A phenylalanine flanked by leucines and acidic side chains marks the binding site on the target, a CobQ/CobB/MinD/ParA nucleotide binding domain-containing protein from Pyrobaculum.

Target sequence: MRPVKLVVITSLDGGVGKTTLASVLAVAKGYTLLIDMDWEKADLSQLFRVPKKPGWLAPFLKGGLPYVHKISPILYLMPGYEAFELYQRFGEDVVKDYVEAMLEWVSYMPKFIGKLKIPVDTVVIDTSAALRTELLSKLQSFGVFNIFMADRRLISRISDIKAEHYRRYMAYSTLAVVNMVEKDELKMAKKIAPVVLKRVTINDYYGESIASSILRDRDNRKSIDNILTRIKLS

Starting minibinder, 83 residues: EIEFAQDMLLEAIEEGDIKKLGKFVRLYAAAKKGSYKAYLSSNFDEKLKKAVNYLKSKFSKEEIKKMSIEEILEKLIKYIEEQ

That residue, Phe60, lies beside a target helix bearing Asp97, Glu100 and Glu104, and the binder covers this surface mainly with its first two helices. All structures and outcomes here come from computer prediction, and none is measured in the laboratory. Each design makes swaps in the template, the best binder so far, and is compared with it.

## Design 1

I2F/K23M comes out ahead of the starting binder in the prediction. On binder helix 2, Met23 keeps the lysine's contacts with target Phe60, Asp97, Glu100 and Ala101, while binder Lys20 takes over the salt bridge to Glu104. A slim, uncharged side chain may suit this partly nonpolar spot. Binder Ile2 only grazes target Lys115, whereas Phe2 lies against Leu65, Tyr108 and Phe112. Either swap could be responsible, and both enter the template.

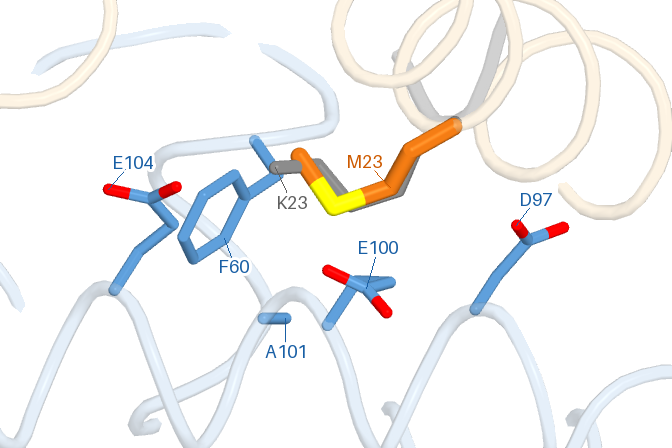
K23M beside target Phe60, Asp97, Glu100, Ala101 and Glu104, with the old side chain gray, the new one orange and target residues blue. These views use one predicted model apiece and draw its polar contacts as dashes; the description keeps to bonds found in a majority of the models.

## Design 2

M8V/Y36M is predicted to strengthen binding. On binder helix 1, the shorter Val8 leaves target Phe60 but still meets Glu104, and binder Ala5 now reaches Phe60. In a binder loop, Met36 retains the tyrosine's contacts with target Phe90, Asp93 and Val94, without its hydrogen bonds to Asp97 and the Asp93 backbone. Better packing may outweigh those bonds. Both swaps are carried forward.

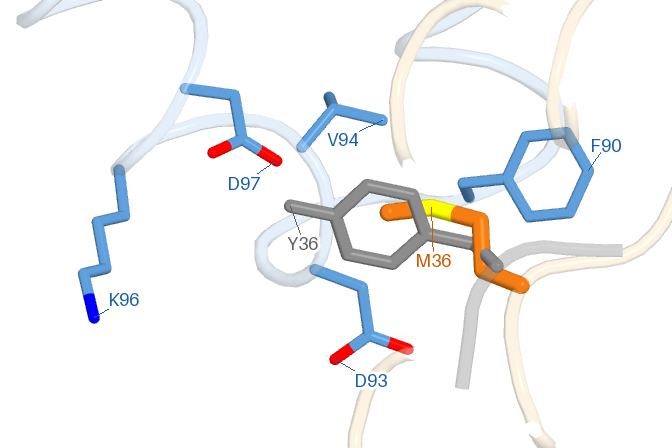
Y36M among target Phe90, Asp93, Val94 and Asp97.

## Design 3

R26L/E70D falls far behind in the prediction. On binder helix 2, Leu26 still touches target Asp97 but cannot form the arginine's salt bridge. On helix 5, Asp70 preserves both the glutamate's charge and its contact with target Lys62, so the missing bridge is the likelier cause.

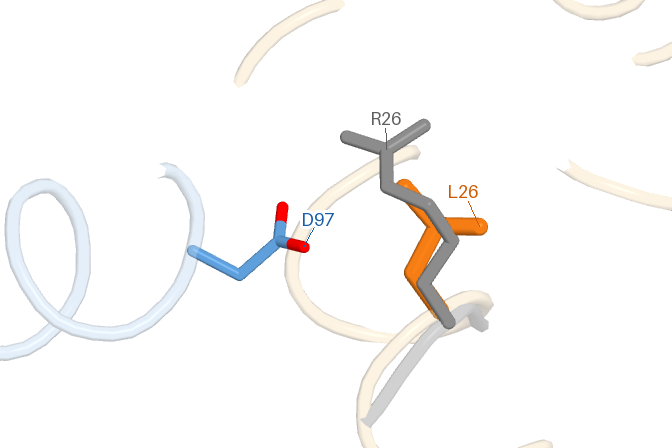
R26L next to target Asp97.

## Design 4

With K20R/A38P, predicted binding is about unchanged, and the template stays. Binder Arg20 loses the lysine's packing against target Glu104 but maintains the salt bridge, suggesting that either positive residue serves. Binder loop position 38 has no lasting target contact before or after.

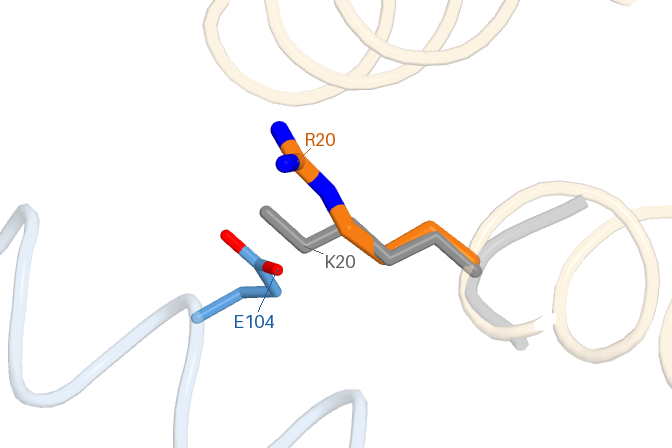
K20R next to target Glu104.

## Design 5

F4L/L27Q is predicted to weaken binding greatly. The binder cannot be placed reliably, so only the old contacts offer clues. In the template, Phe4 sits among target Phe60, Glu104, Trp105 and Tyr108, and Leu27 rests on target Asp97 and Tyr98. Removing a ring from that aromatic cluster, making position 27 polar, or both could account for the loss.

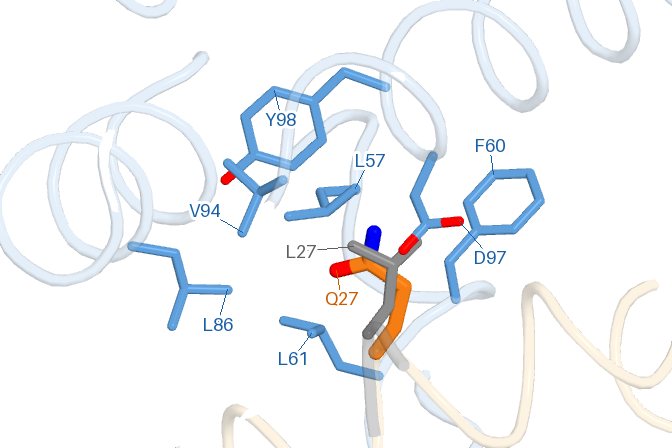
L27Q with target Leu57, Phe60, Leu61, Asp97 and Tyr98.

## Design 6

The prediction puts E3I/A5K behind the template. Binder Glu3 touches target Gly63 and hydrogen-bonds to the Gly64 backbone, whereas Ile3 turns to Leu65, Tyr108 and Phe112. Binder Ala5 fits against target Pro59 and Phe60, but Lys5 finds no stable partner, and binder Val8 loses Glu104. A long, charged side chain probably fits poorly where helix 1 approaches the target so closely.

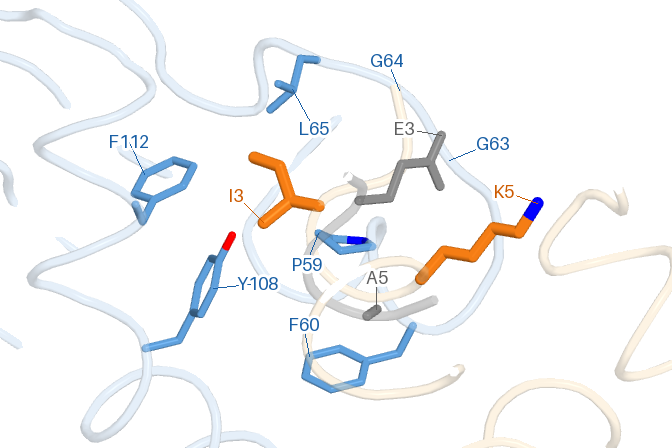
E3I/A5K with target Pro59, Phe60, Gly64, Leu65, Tyr108 and Phe112.

## Design 7

F2Y/E15N comes out level in the prediction and is not kept. In the current template, Phe2 only brushes target Lys115, so its packing in design 1 has not persisted. Tyr2 settles against target Tyr108 and Lys115 without evident benefit. Binder position 15 has no regular partner with either residue.

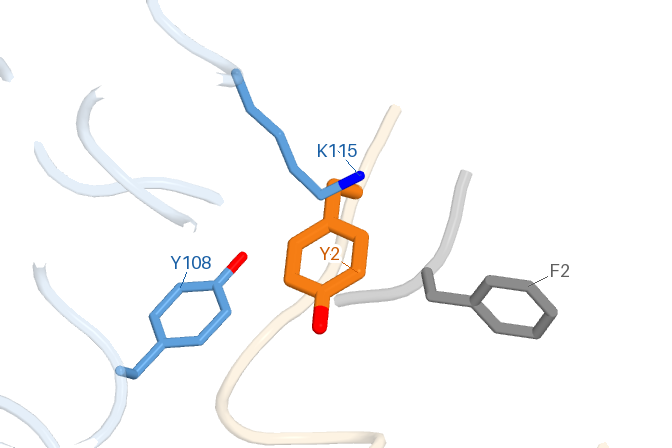
F2Y near target Tyr108 and Lys115.

## Design 8

E3G/E70K makes little difference to predicted binding, leaving the template as it is. Binder Gly3 gives up the contacts with target Gly63 and Gly64, hydrogen bond included, and binder Lys70 parts from target Lys62. These contacts with the target loop appear dispensable.

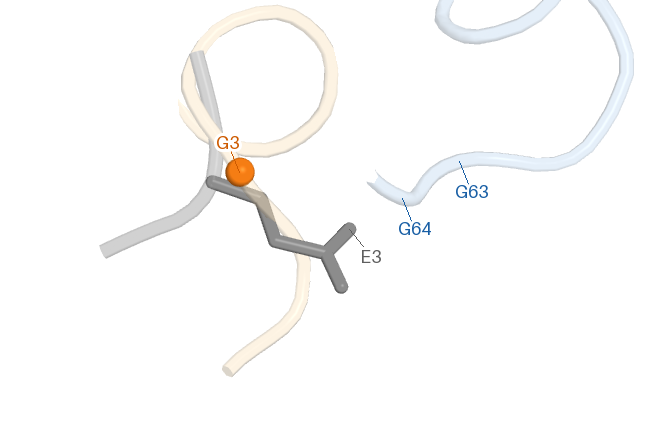
E3G beside target Gly63 and Gly64.

## Design 9

For K19A/L27W, the prediction is much weaker binding. Binder Ala19 forfeits the salt bridge to target Glu100. Binder Trp27 adds target Leu57, Phe60, Leu61 and Ala101 to the leucine's partners, yet nearby binder residues Arg26 and Ala31 lose their packing against Asp97 and Leu86, respectively. The bulky ring may unseat helix 2, although its effect cannot be separated from the lost charge.

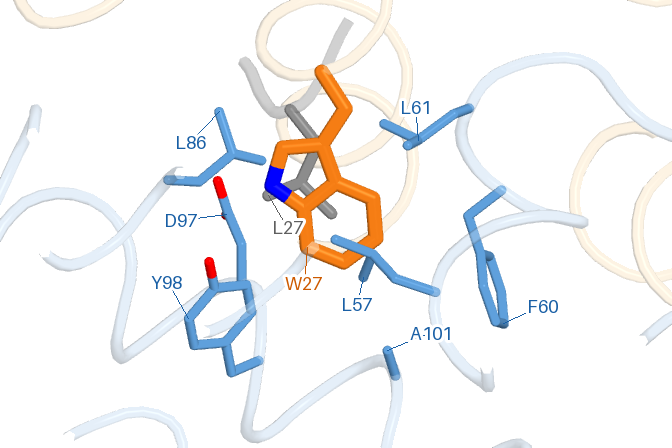
L27W among target Leu57, Phe60, Leu61, Asp97, Tyr98 and Ala101.

## Design 10

L27D/A31M comes out far behind, with no dependable binding position in the prediction. In the template, Leu27 meets target Asp97 and Tyr98, and Ala31 meets target Leu61 and Leu86. Aspartate would plausibly repel Asp97, and methionine may overfill the alanine's space.

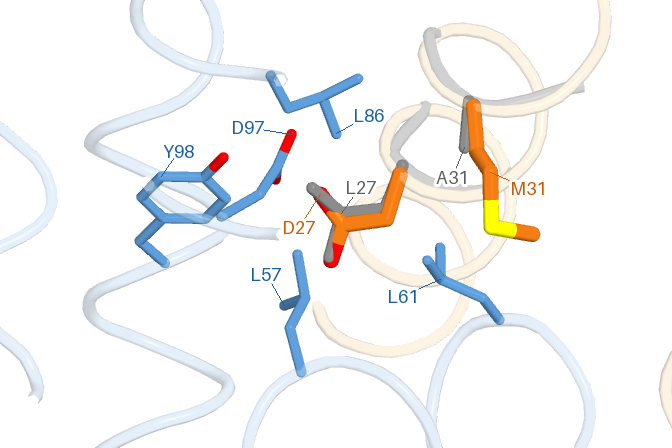
L27D/A31M overlaid on the template's pose, with target Leu61, Leu86, Asp97 and Tyr98.

## Design 11

F4W/A30I is predicted to weaken binding sharply. Binder Trp4 keeps the phenylalanine's partners and adds target Pro59, while binder Ile30, like the alanine, touches target Leu86 and Phe90. Their neighbors suffer, however, as Ala5 loses target Phe60 and Ala31 loses target Leu86. Extra bulk at either position may prop the surfaces apart.

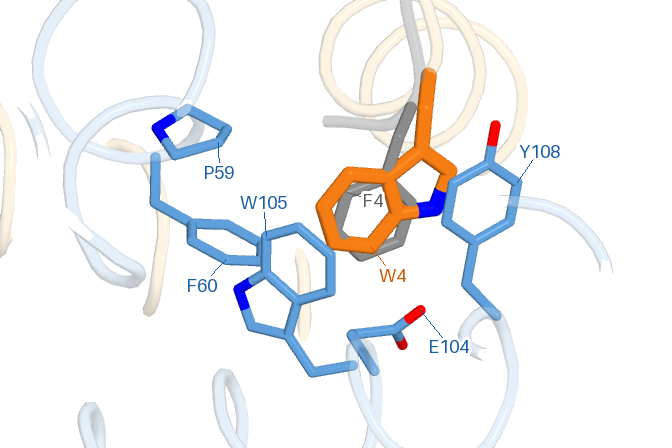
F4W among target Pro59, Phe60, Glu104, Trp105 and Tyr108.

## Design 12

A5V/S35W ends up behind in the prediction. Binder Val5 retains target Pro59 and Phe60, and binder loop residue 35 only skims target Phe90 as serine or tryptophan. Binder Lys20 loses its packing against target Glu104, but the contacts offer no clear explanation.

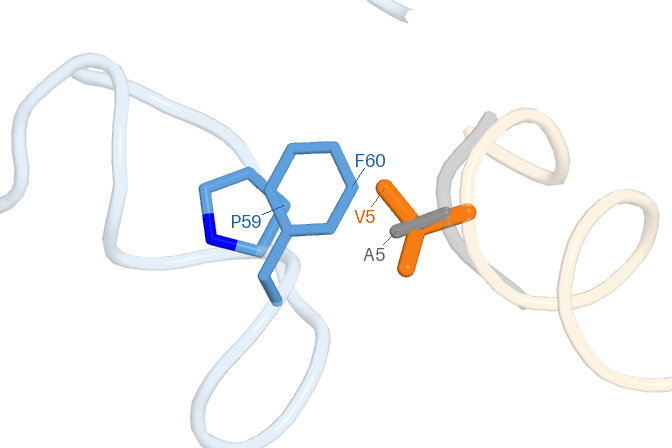
A5V beside target Pro59 and Phe60.

## Design 13

Predicted binding weakens greatly with K20A/M23Y, and no trustworthy complex emerges. Alanine cannot supply the salt bridge from binder Lys20 to target Glu104. A rigid tyrosine ring may also fit badly where binder Met23 lies between target Phe60, Asp97, Glu100 and Ala101.

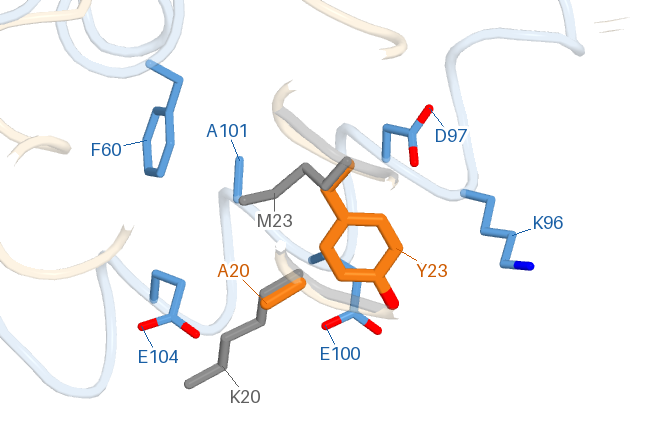
K20A/M23Y overlaid on the template's pose, with target Phe60, Asp97, Glu100, Ala101 and Glu104.

## Design 14

K20R/M23R lands far behind in the prediction. Both arginines form salt bridges with target Glu104, but binder Lys19 loses target Glu100, and binder Arg26 loses its packing against target Asp97. Because K20R is tolerated in design 4, suspicion falls on Arg23, whose large charged tip may disturb its positive neighbors.

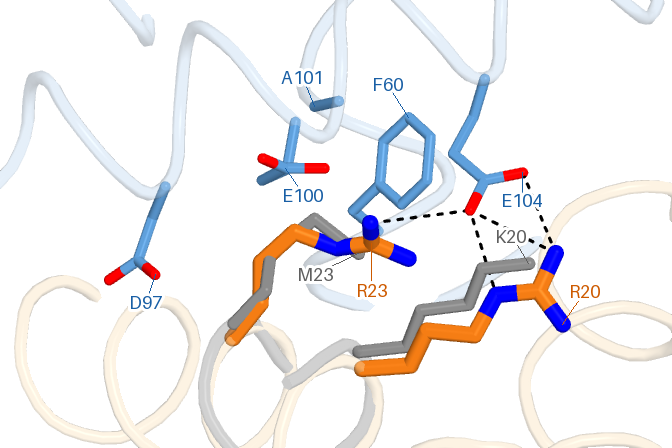
K20R/M23R with target Phe60, Asp97, Glu100 and Glu104.

## Design 15

K19H/F24V is predicted to weaken binding by a wide margin. Binder His19, shorter than lysine and mostly uncharged, drops the salt bridge to target Glu100. Binder Val24 scarcely reaches target Phe60, against which the phenylalanine rests. Either loss on helix 2 could matter.

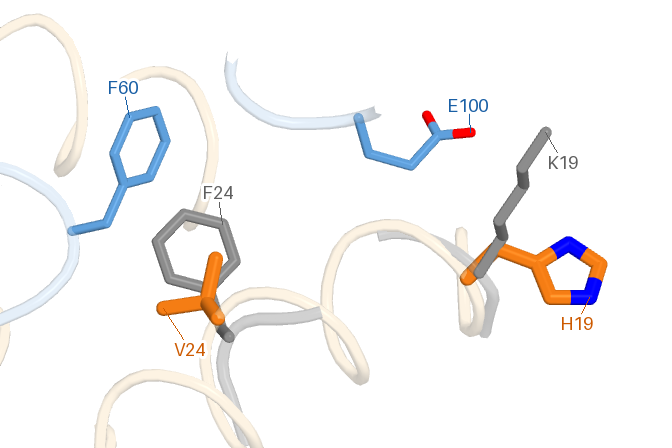
K19H/F24V with target Phe60 and Glu100.

## Design 16

E3I/A5P roughly ties with the template in the prediction and is not adopted. Binder Ile3 lets go of target Gly63 and Gly64, while Pro5 preserves the contacts with target Pro59 and Phe60. The backbone of binder Phe2 gains a hydrogen bond to target Lys115. Proline is compact and often tolerated at the start of a helix. Since design 6 shares E3I, its setback points to Lys5.

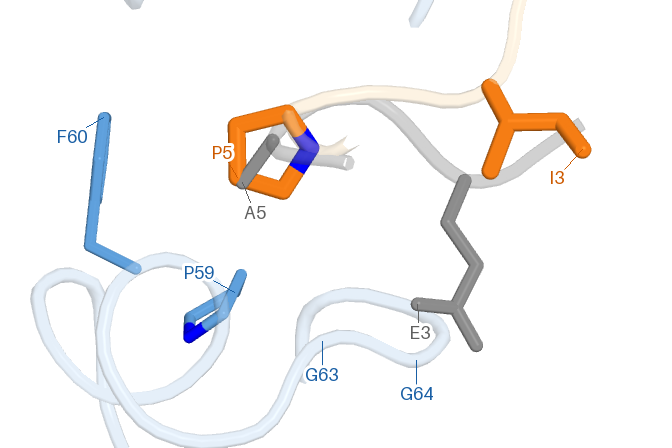
E3I/A5P with target Pro59, Phe60, Gly63 and Gly64.

## What the target wants

The best binder overall is design 2, which carries I2F/M8V/K23M/Y36M and comes out far ahead of the start in the prediction, with a confidently modelled interface.

Final sequence: EFEFAQDVLLEAIEEGDIKKLGMFVRLYAAAKKGSMKAYLSSNFDEKLKKAVNYLKSKFSKEEIKKMSIEEILEKLIKYIEEQ

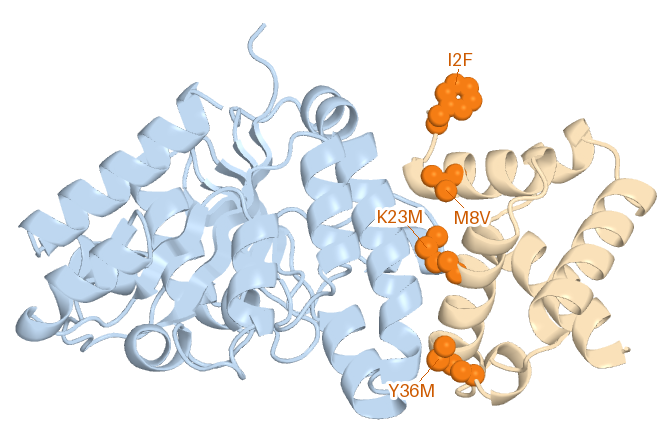
The final complex, with the target pale blue, the binder pale orange and side chains that differ from the start as orange spheres.

The predictions favor a closely fitted nonpolar core around target Phe60, although paired swaps leave most individual roles inferred. On the binder, this means phenylalanine at 4 and 24, methionine at 23, leucine at 27, alanine or proline at 5, and alanines at 30 and 31 facing target Leu86. Val8 and Met36 are favored as a pair. Beside the core, the predictions favor positive charges matched to the target's acidic helix: binder Lys19 to Glu100, lysine or arginine at 20 to Glu104, and Arg26 to Asp97.

Binder positions 2, 3, 15, 38 and 70 appear more forgiving. The swaps to avoid are those that remove these salt bridges, put charged or polar groups at 5, 23 or 27, shrink the core phenylalanines, or enlarge side chains that already fit.